# Shaping a nanobody against a bacterial putative endonuclease

The site on this bacterial putative endonuclease poses a mixed chemical problem. A helix, a strand and the C-terminal tail present nonpolar side chains among charged residues and polar backbone groups. A binder must cover the nonpolar surface while compensating any polar group that it deprives of water.

Target sequence: MKTSYVYILTNKYRTTFYIGITSELTKRIAEHQLGKGSLFTAKYNLKYLIYYEEFLDIQQAIKREKQLKSWKKDWKIDLVKKKNPELKTIELI

Starting nanobody: QVQLQESGGGLVQAGGSLRLSCAASGNLSNILFMGWYRQAPGKERELVAGILVLGREIYADSVKGRFTISRDNAKNTVYLQMNSLKPEDTAVYYCAVKKLAPGVGVGVERYWGQGTQVTVSS

Co-folded model of the target and the binder:
Amino acid sequence: MKTSYVYILTNKYRTTFYIGITSELTKRIAEHQLGKGSLFTAKYNLKYLIYYEEFLDIQQAIKREKQLKSWKKDWKIDLVKKKNPELKTIELI
Amino acid sequence: QVQLQESGGGLVQAGGSLRLSCAASGNLSNILFMGWYRQAPGKERELVAGILVLGREIYADSVKGRFTISRDNAKNTVYLQMNSLKPEDTAVYYCAVKKLAPGVGVGVERYWGQGTQVTVSS
Repeated sequence: MKTSYVYILTNKYRTTFYIGITSELTKRIAEHQLGKGSLFTAKYNLKYLIYYEEFLDIQQAIKREKQLKSWKKDWKIDLVKKKNPELKTIELI
Repeated sequence: QVQLQESGGGLVQAGGSLRLSCAASGNLSNILFMGWYRQAPGKERELVAGILVLGREIYADSVKGRFTISRDNAKNTVYLQMNSLKPEDTAVYYCAVKKLAPGVGVGVERYWGQGTQVTVSS
């Protein structure tokens, strides 16, 4: 059984948000912080993790990723703020 | 949910060496950091050395070149080789793990060992 994650990255100023999906969240976070994520996230410095959701079923994670990608920015922010009101980054250390 | 077992502390003369071990057990998924902090009497706990999730090693400036961190992934164990020890290295050394909390949101869990005393006599 393989856990999947839908996650949200942002830039330093919390003005742009990226929705991603992965089975290896901690490695993916570290890759983004080193600029080795996707071309898009590297170009826009989207390296700060502020939210994730854990799924045991990859199909539910894919469905959720598509849903979140279709949302307006304010809706994404409202979602994150329920658990992370200050949009704080998870730090590696 | 994570248990940390430290060993290897003791008394040593300045210039000597010690090797600390920390074996981890329990739920070891989603680890961001595993390593060592230390706390001397009357001082705040400080980072000494650690290994990040992609294997990058980090060291406090005060120990660079003298201390080496390593990991045995098969045993879920990290080691701290401490060479050229100085009296100012005297402290309780704590193994630490930082990992993602399970579920939804953004959260981290931090786990600490009970600590092992390192005393460096002049």

Every structure and binding effect described here is computed, not measured. Numbering is sequential along each chain and follows no antibody scheme.

At the start, the nanobody's CDR1 and CDR2 loops meet the target's helix around Thr26 and its tail at Leu92 and Ile93. CDR3 reaches both regions and also runs along the target's strand from Ile50 to Glu54. Each trial modifies the best design so far, called the incumbent.

1. Following L54I+L100V, the nanobody is predicted to bind more strongly. Its Ile54 keeps target Ala30 but exchanges Lys27 and Glu31 for Leu34, a more suitable nonpolar neighbour. The shorter Val100 retains target Thr26 and Tyr52 while releasing Leu25, Ile29 and Ile90. This may let CDR1 settle closer, since binder Ile31 gains a backbone hydrogen bond to target Thr26 and binder Leu32 reaches target Ile29. Both substitutions are carried forward.

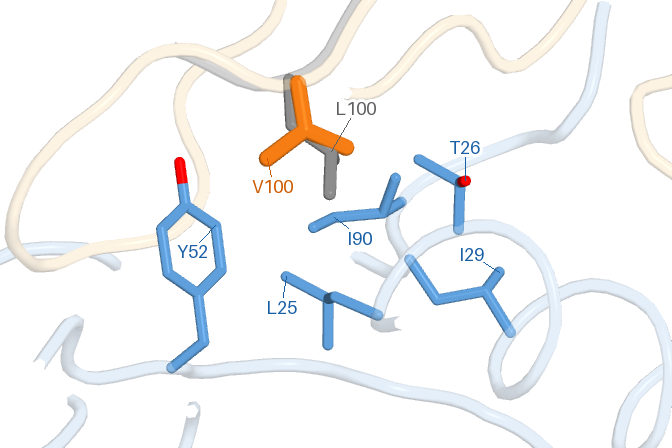
L100V, with the old side chain gray, the new one orange, and target Leu25, Thr26, Ile29, Tyr52 and Ile90 blue. In every panel, a dashed line is a polar contact in that particular model; the description keeps to bonds found in a majority of the models.

2. The predicted effect of L32F+L52K on binding is a large reduction. The binder's two leucines had covered target Thr26, Ile29, Leu92 and Ile93, and the variant cannot be placed reliably. A rigid ring may crowd this patch, or lysine may bring charge against nonpolar surface. The incumbent stays.

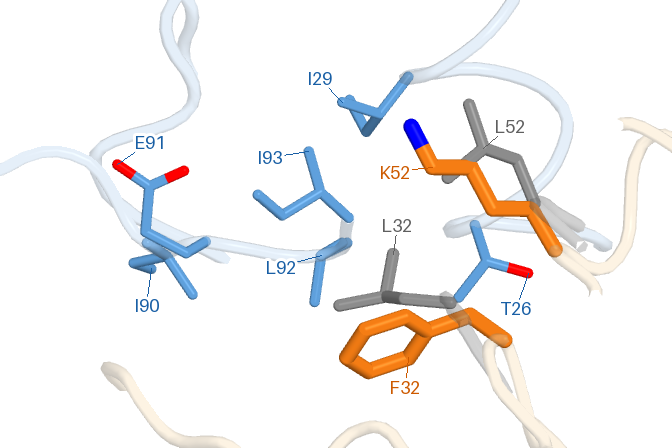
L32F+L52K near target Thr26, Ile29, Leu92 and Ile93.

3. The L52R+R56T variant is computed to bind far less strongly than the incumbent and is discarded. No dependable complex emerges. A cation again replaces the leucine facing target Leu92 and Ile93, suggesting that charge is unwelcome there, although shortening binder Arg56 could also forfeit its contact with target Leu34.

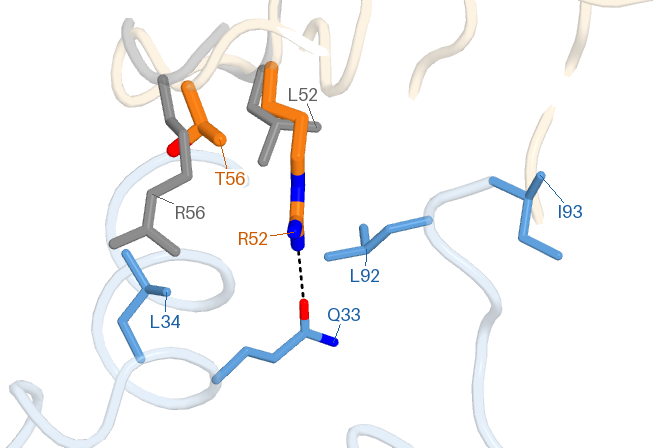
L52R+R56T near target Gln33, Leu34, Leu92 and Ile93.

4. Swapped into the incumbent, I31T+V106M leaves predicted binding about the same. Binder position 31 loses its backbone hydrogen bond and only grazes target Thr26. Met106 keeps target Asn84 and Ile90 and trades Ile50 for Lys88, so this surface seems to accept a longer nonpolar chain. Neither substitution is kept.

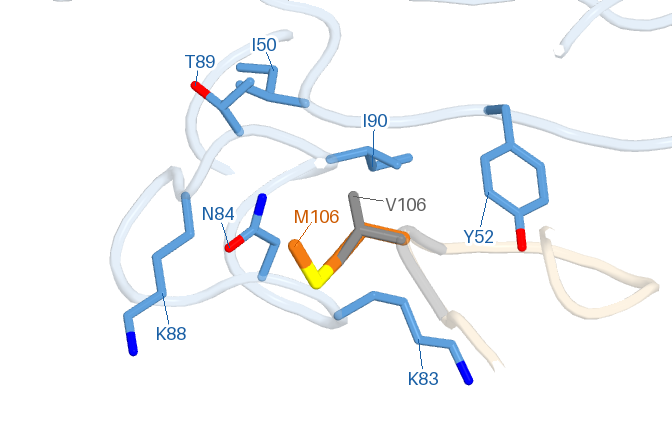
V106M among target Ile50, Asn84, Lys88 and Ile90.

5. For K98H+V100S, the computed effect is strongly unfavorable. In the incumbent, which stays, Lys98 hydrogen-bonds to the backbone of target Glu91 and Ile93, and Val100 rests against target Thr26 and Tyr52. The variant's placement is uncertain, but histidine may lack lysine's reach, and serine offers little nonpolar surface.

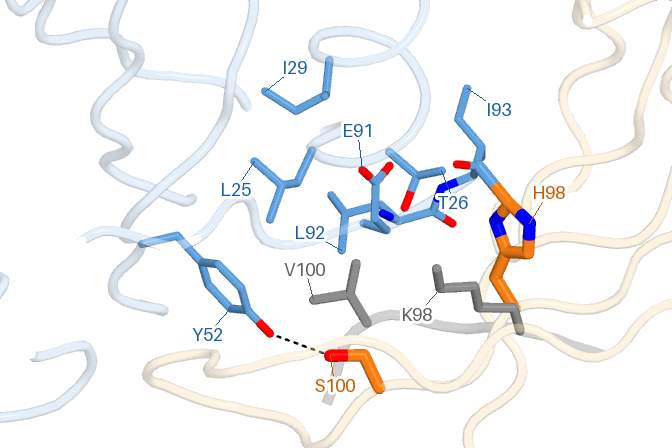
K98H+V100S near target Thr26, Tyr52, Glu91 and Ile93.

6. Following R56F+G107Y, the nanobody is expected to bind much more weakly, and the pair is dropped. Binder Arg56 had touched target Leu34, while the Gly107 backbone had bonded to target Tyr52. Either aromatic ring might disturb its loop, but no trustworthy structure is available to settle the cause.

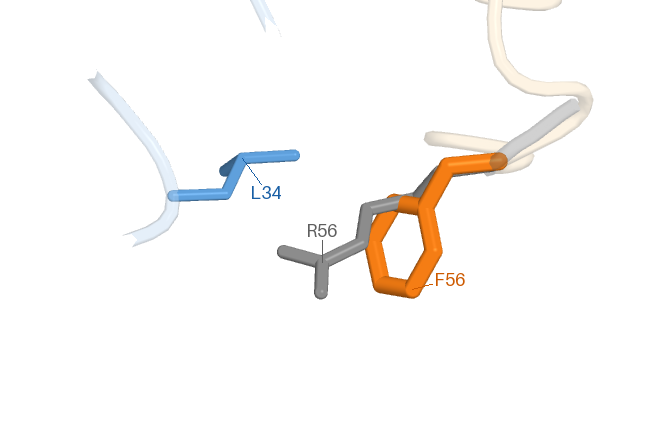
R56F beside target Leu34, with the variant laid onto the earlier design's pose.

7. Judged against the incumbent, the modelled effect of V100L+G103S is a reduction in binding. Leu100 recovers target Leu25, Ile29 and Ile90, yet the CDR1 contacts gained in trial 1 disappear, suggesting that a larger residue here packs at its neighbours' expense. Ser103 also loses backbone pairing with target Glu54, though another hydrogen bond survives, and binder Val104 leaves target Lys83. The incumbent stays.

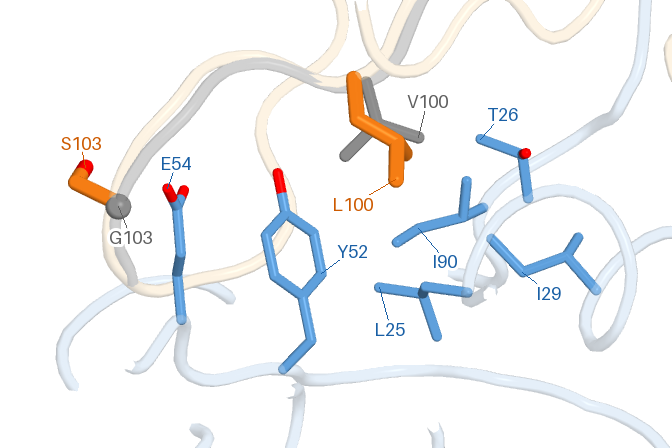
V100L+G103S near target Leu25, Thr26, Ile29, Tyr52 and Glu54.

8. The G103K+G105W variant is predicted to bind less strongly than the incumbent and is set aside. The backbone bonds to target Glu54 and Tyr52 persist, and Trp105 spreads over the target's strand, Lys83, Asn84 and tail. Binder Val108 replaces Val106 against target Ile90. These richer contacts do not explain the decline; strain from replacing flexible glycines is one possibility.

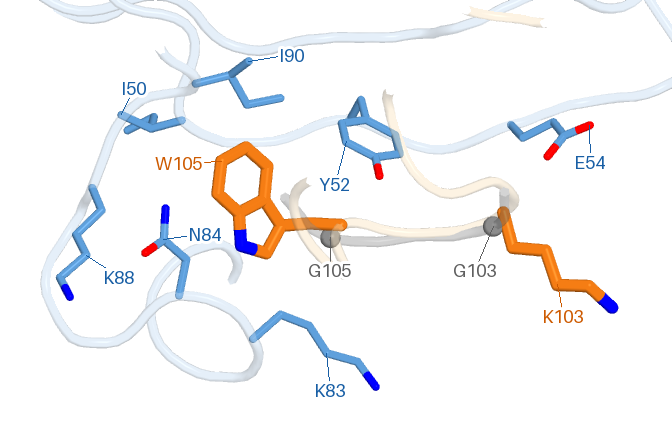
G103K+G105W among target Tyr52, Glu54, Lys83, Asn84 and Ile90.

9. Introduced into the incumbent, N30L+R56K boosts predicted binding. Binder Asn30 had hydrogen-bonded to target Tyr5, whereas Leu30 lies against both Tyr5 and Thr26. Burying nonpolar surface may repay more than a hydrogen bond that competes with water. Lys56 touches target Leu34 as arginine did, and its share of the gain is unknown. Both substitutions are carried forward.

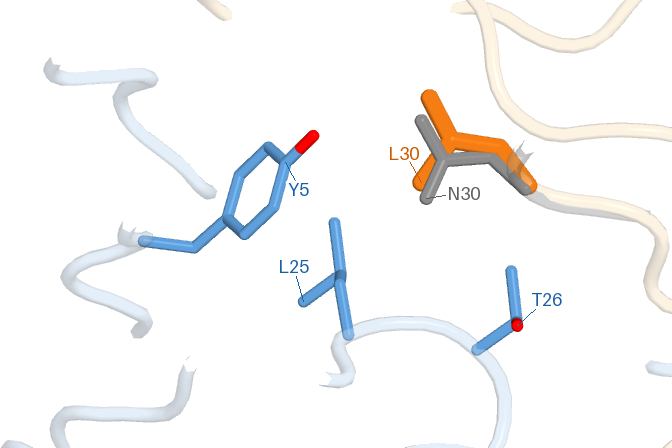
N30L beside target Tyr5, Leu25 and Thr26.

10. For G103Y+G105Q, the predicted effect is strongly unfavorable. The new residues merely brush target Glu54 and Tyr52, losing the glycines' backbone hydrogen bonds, and binder Val104 leaves target Tyr51 and Lys83. Although binder Val106 picks up Tyr51, the added side chains appear to loosen the loop from the strand. The incumbent stays.

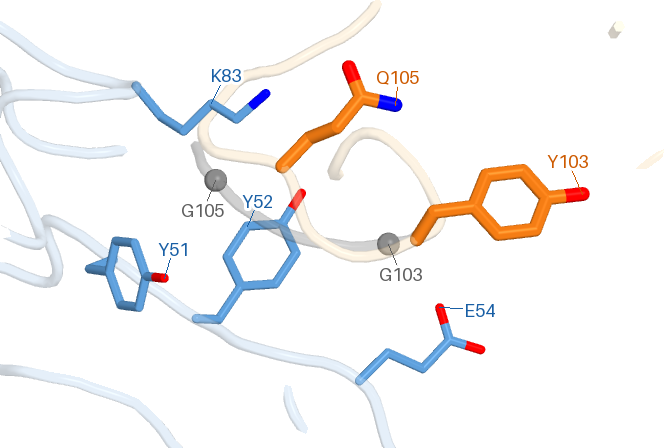
G103Y+G105Q near target Tyr51, Tyr52, Glu54 and Lys83.

11. Following L32W+G107E, modelled binding is far weaker, and neither substitution is kept. The complex is too uncertain to read. Tryptophan may overfill the space that binder Leu32 occupies against target Thr26 and Ile29, while glutamate adds bulk and charge where the binder's backbone had approached target Tyr52.

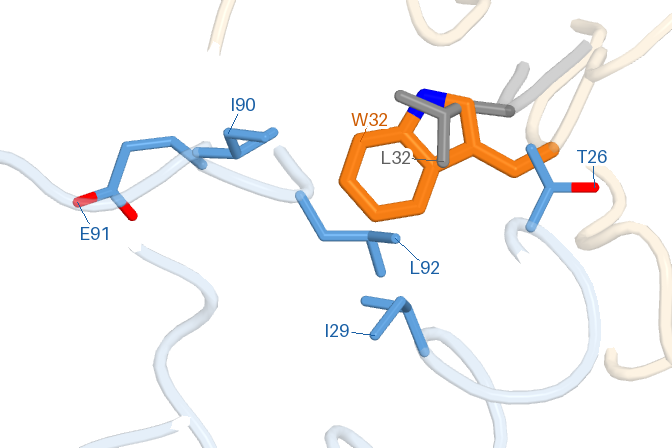
L32W near target Thr26, Ile29 and Leu92.

12. The computed effect of I54L+G105R is a large reduction in binding, so the incumbent stays. No reliable arrangement is found. Binder Ile54 had fitted against target Lys27, Ala30 and Leu34, but leucine was accommodated there at the start. Suspicion therefore falls more on arginine, which replaces a glycine paired with target Tyr52.

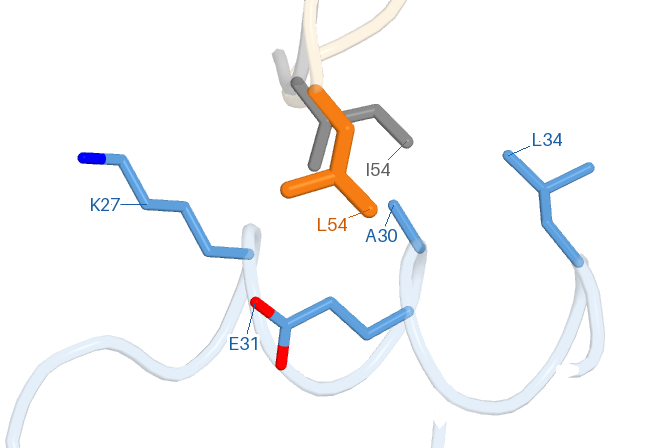
I54L beside target Lys27, Ala30, Glu31 and Leu34, overlaid on the earlier design's pose.

13. The G103S+G105H variant is expected to bind far less strongly than the incumbent and is discarded. Its position on the target is unresolved. Both binder glycines had paired with the target's backbone, at Glu54 and Tyr52, and that geometry may be easiest to adopt without side chains.

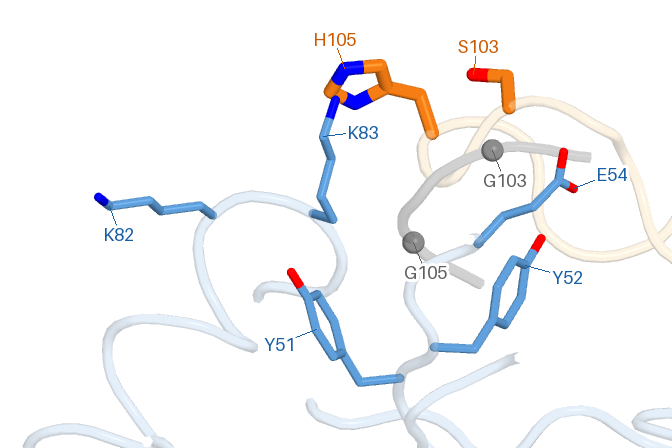
G103S+G105H near target Tyr51, Tyr52, Glu54 and Lys83, overlaid on the earlier design's pose.

14. Swapped into the incumbent, K98T+G105S severely impairs predicted binding. Thr98, probably too short, loses lysine's hydrogen bonds to the target's tail, although binder Arg110 now bonds to Ile93 there. Ser105 touches target Lys83 instead of pairing with Tyr52. The disturbance extends further, as binder Gly103 loses its bonds to target Glu54 and binder Leu30 leaves target Tyr5. The pair is dropped.

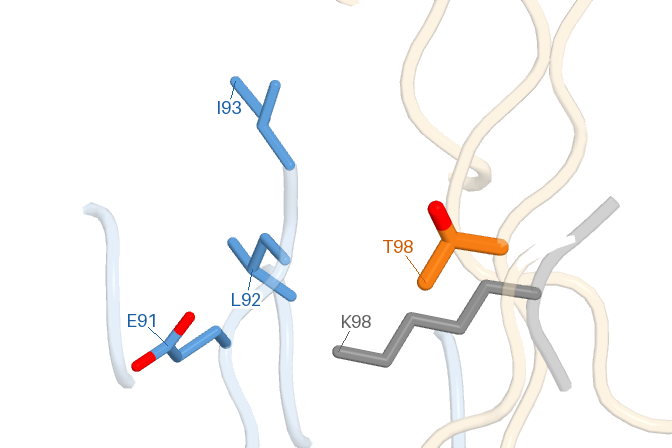
K98T beside target Glu91, Leu92 and Ile93.

15. For P102G+V106I, the modelled effect on binding is favorable. Binder Pro102 had scarcely met target Glu54, whereas glycine, with its freer backbone, hydrogen-bonds to target Tyr52. Ile106 offers a larger nonpolar group to the same target residues, Ile50, Asn84 and Ile90. Binder Val108 also reaches target Ile90, and Arg110 bonds to the backbone of target Ile93, suggesting a better seated loop. Both substitutions are carried forward.

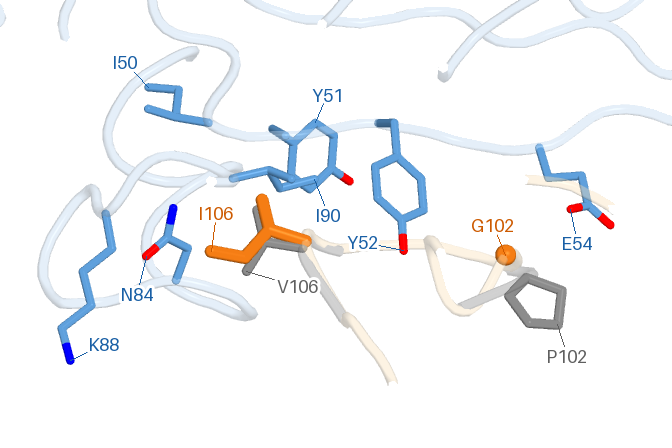
P102G+V106I among target Ile50, Tyr52, Glu54, Asn84 and Ile90.

16. Following L52S+G107I, the nanobody is predicted to bind much more weakly. Its small, polar Ser52 keeps target Leu92 but loses Ile93, and the bond from binder Arg110 to that residue disappears. Ile107 preserves the backbone bond to target Tyr52, so a weakened hold on the tail is the more visible explanation. The incumbent stays.

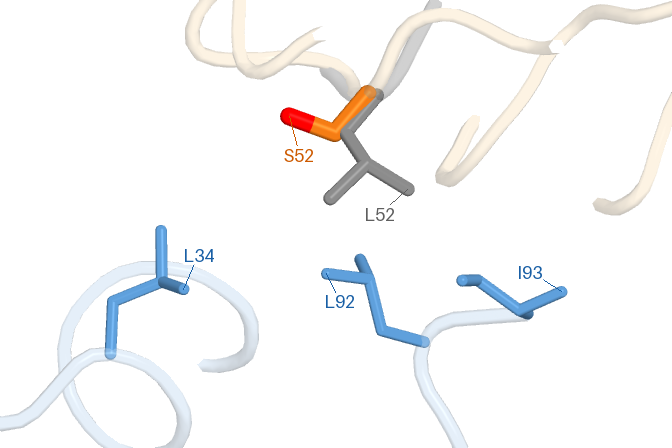
L52S near target Leu34, Leu92 and Ile93.

17. Relative to the incumbent, the expected effect of L30N+G105E is a large reduction in binding. The variant has no credible docked structure and is discarded. It removes the leucine covering target Tyr5 and Thr26, but earlier designs accommodated asparagine there, so glutamate in place of the strand-pairing glycine is the likelier cause.

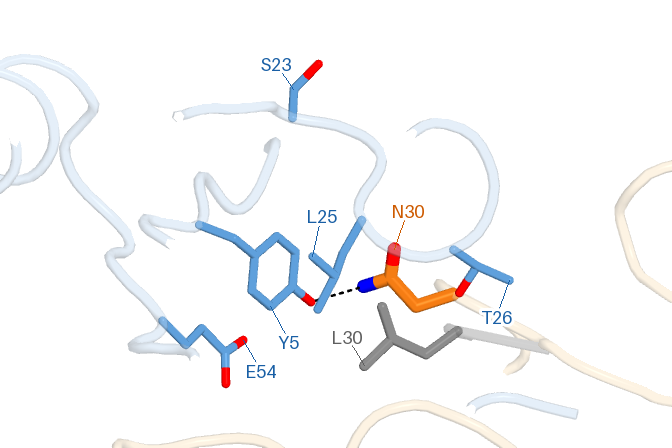
L30N near target Tyr5, Leu25 and Thr26.

18. The L32G+G103I variant is computed to bind far less strongly than the incumbent, which stays. Its contacts cannot be assigned with confidence. Removing the binder's leucine could leave a gap over target Thr26 and Ile29, while branched isoleucine could restrict the backbone that pairs with target Glu54.

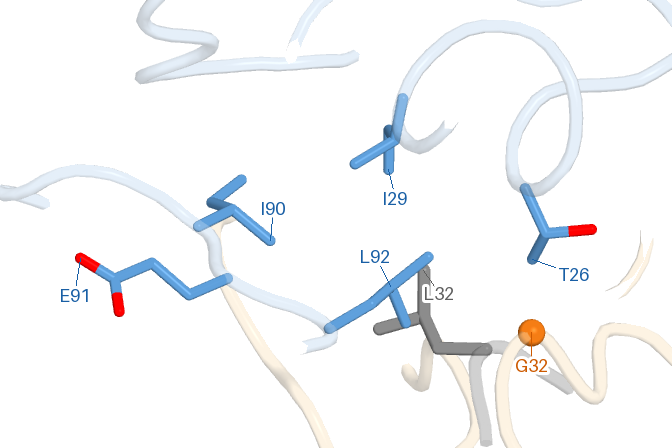
L32G near target Thr26, Ile29 and Leu92.

The best design is the incumbent from trial 15, carrying N30L+L54I+R56K+L100V+P102G+V106I. It is predicted to bind far more strongly than the starting nanobody, and its interface is modelled with confidence.

Final sequence: QVQLQESGGGLVQAGGSLRLSCAASGNLSLILFMGWYRQAPGKERELVAGILVIGKEIYADSVKGRFTISRDNAKNTVYLQMNSLKPEDTAVYYCAVKKVAGGVGIGVERYWGQGTQVTVSS

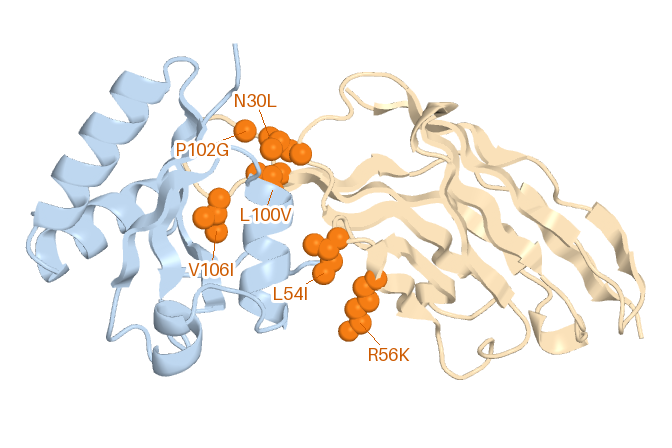
The final complex, with the target pale blue, the binder pale orange, and side chains that differ from the start as orange spheres.

Because substitutions come in pairs, preferences at single positions remain inferences. Around the target's helix and Tyr5, the predictions favor moderately sized aliphatic side chains on the binder: Leu30, Leu32, Ile54 and Val100. At the target's tail, they favor nonpolar Leu52 and the long hydrogen-bond donors Lys98 and Arg110. Along the target's strand, they favor binder glycines at 102, 103, 105 and 107, bonding through their backbones, with Val104, Ile106 and Val108 supplying nonpolar packing.

They disfavor designs with charged or small polar residues at binder position 52, aromatic rings or glycine at 32, a shorter residue at 98, or side chains at 103, 105 and 107, even where the replacement touches more of the target.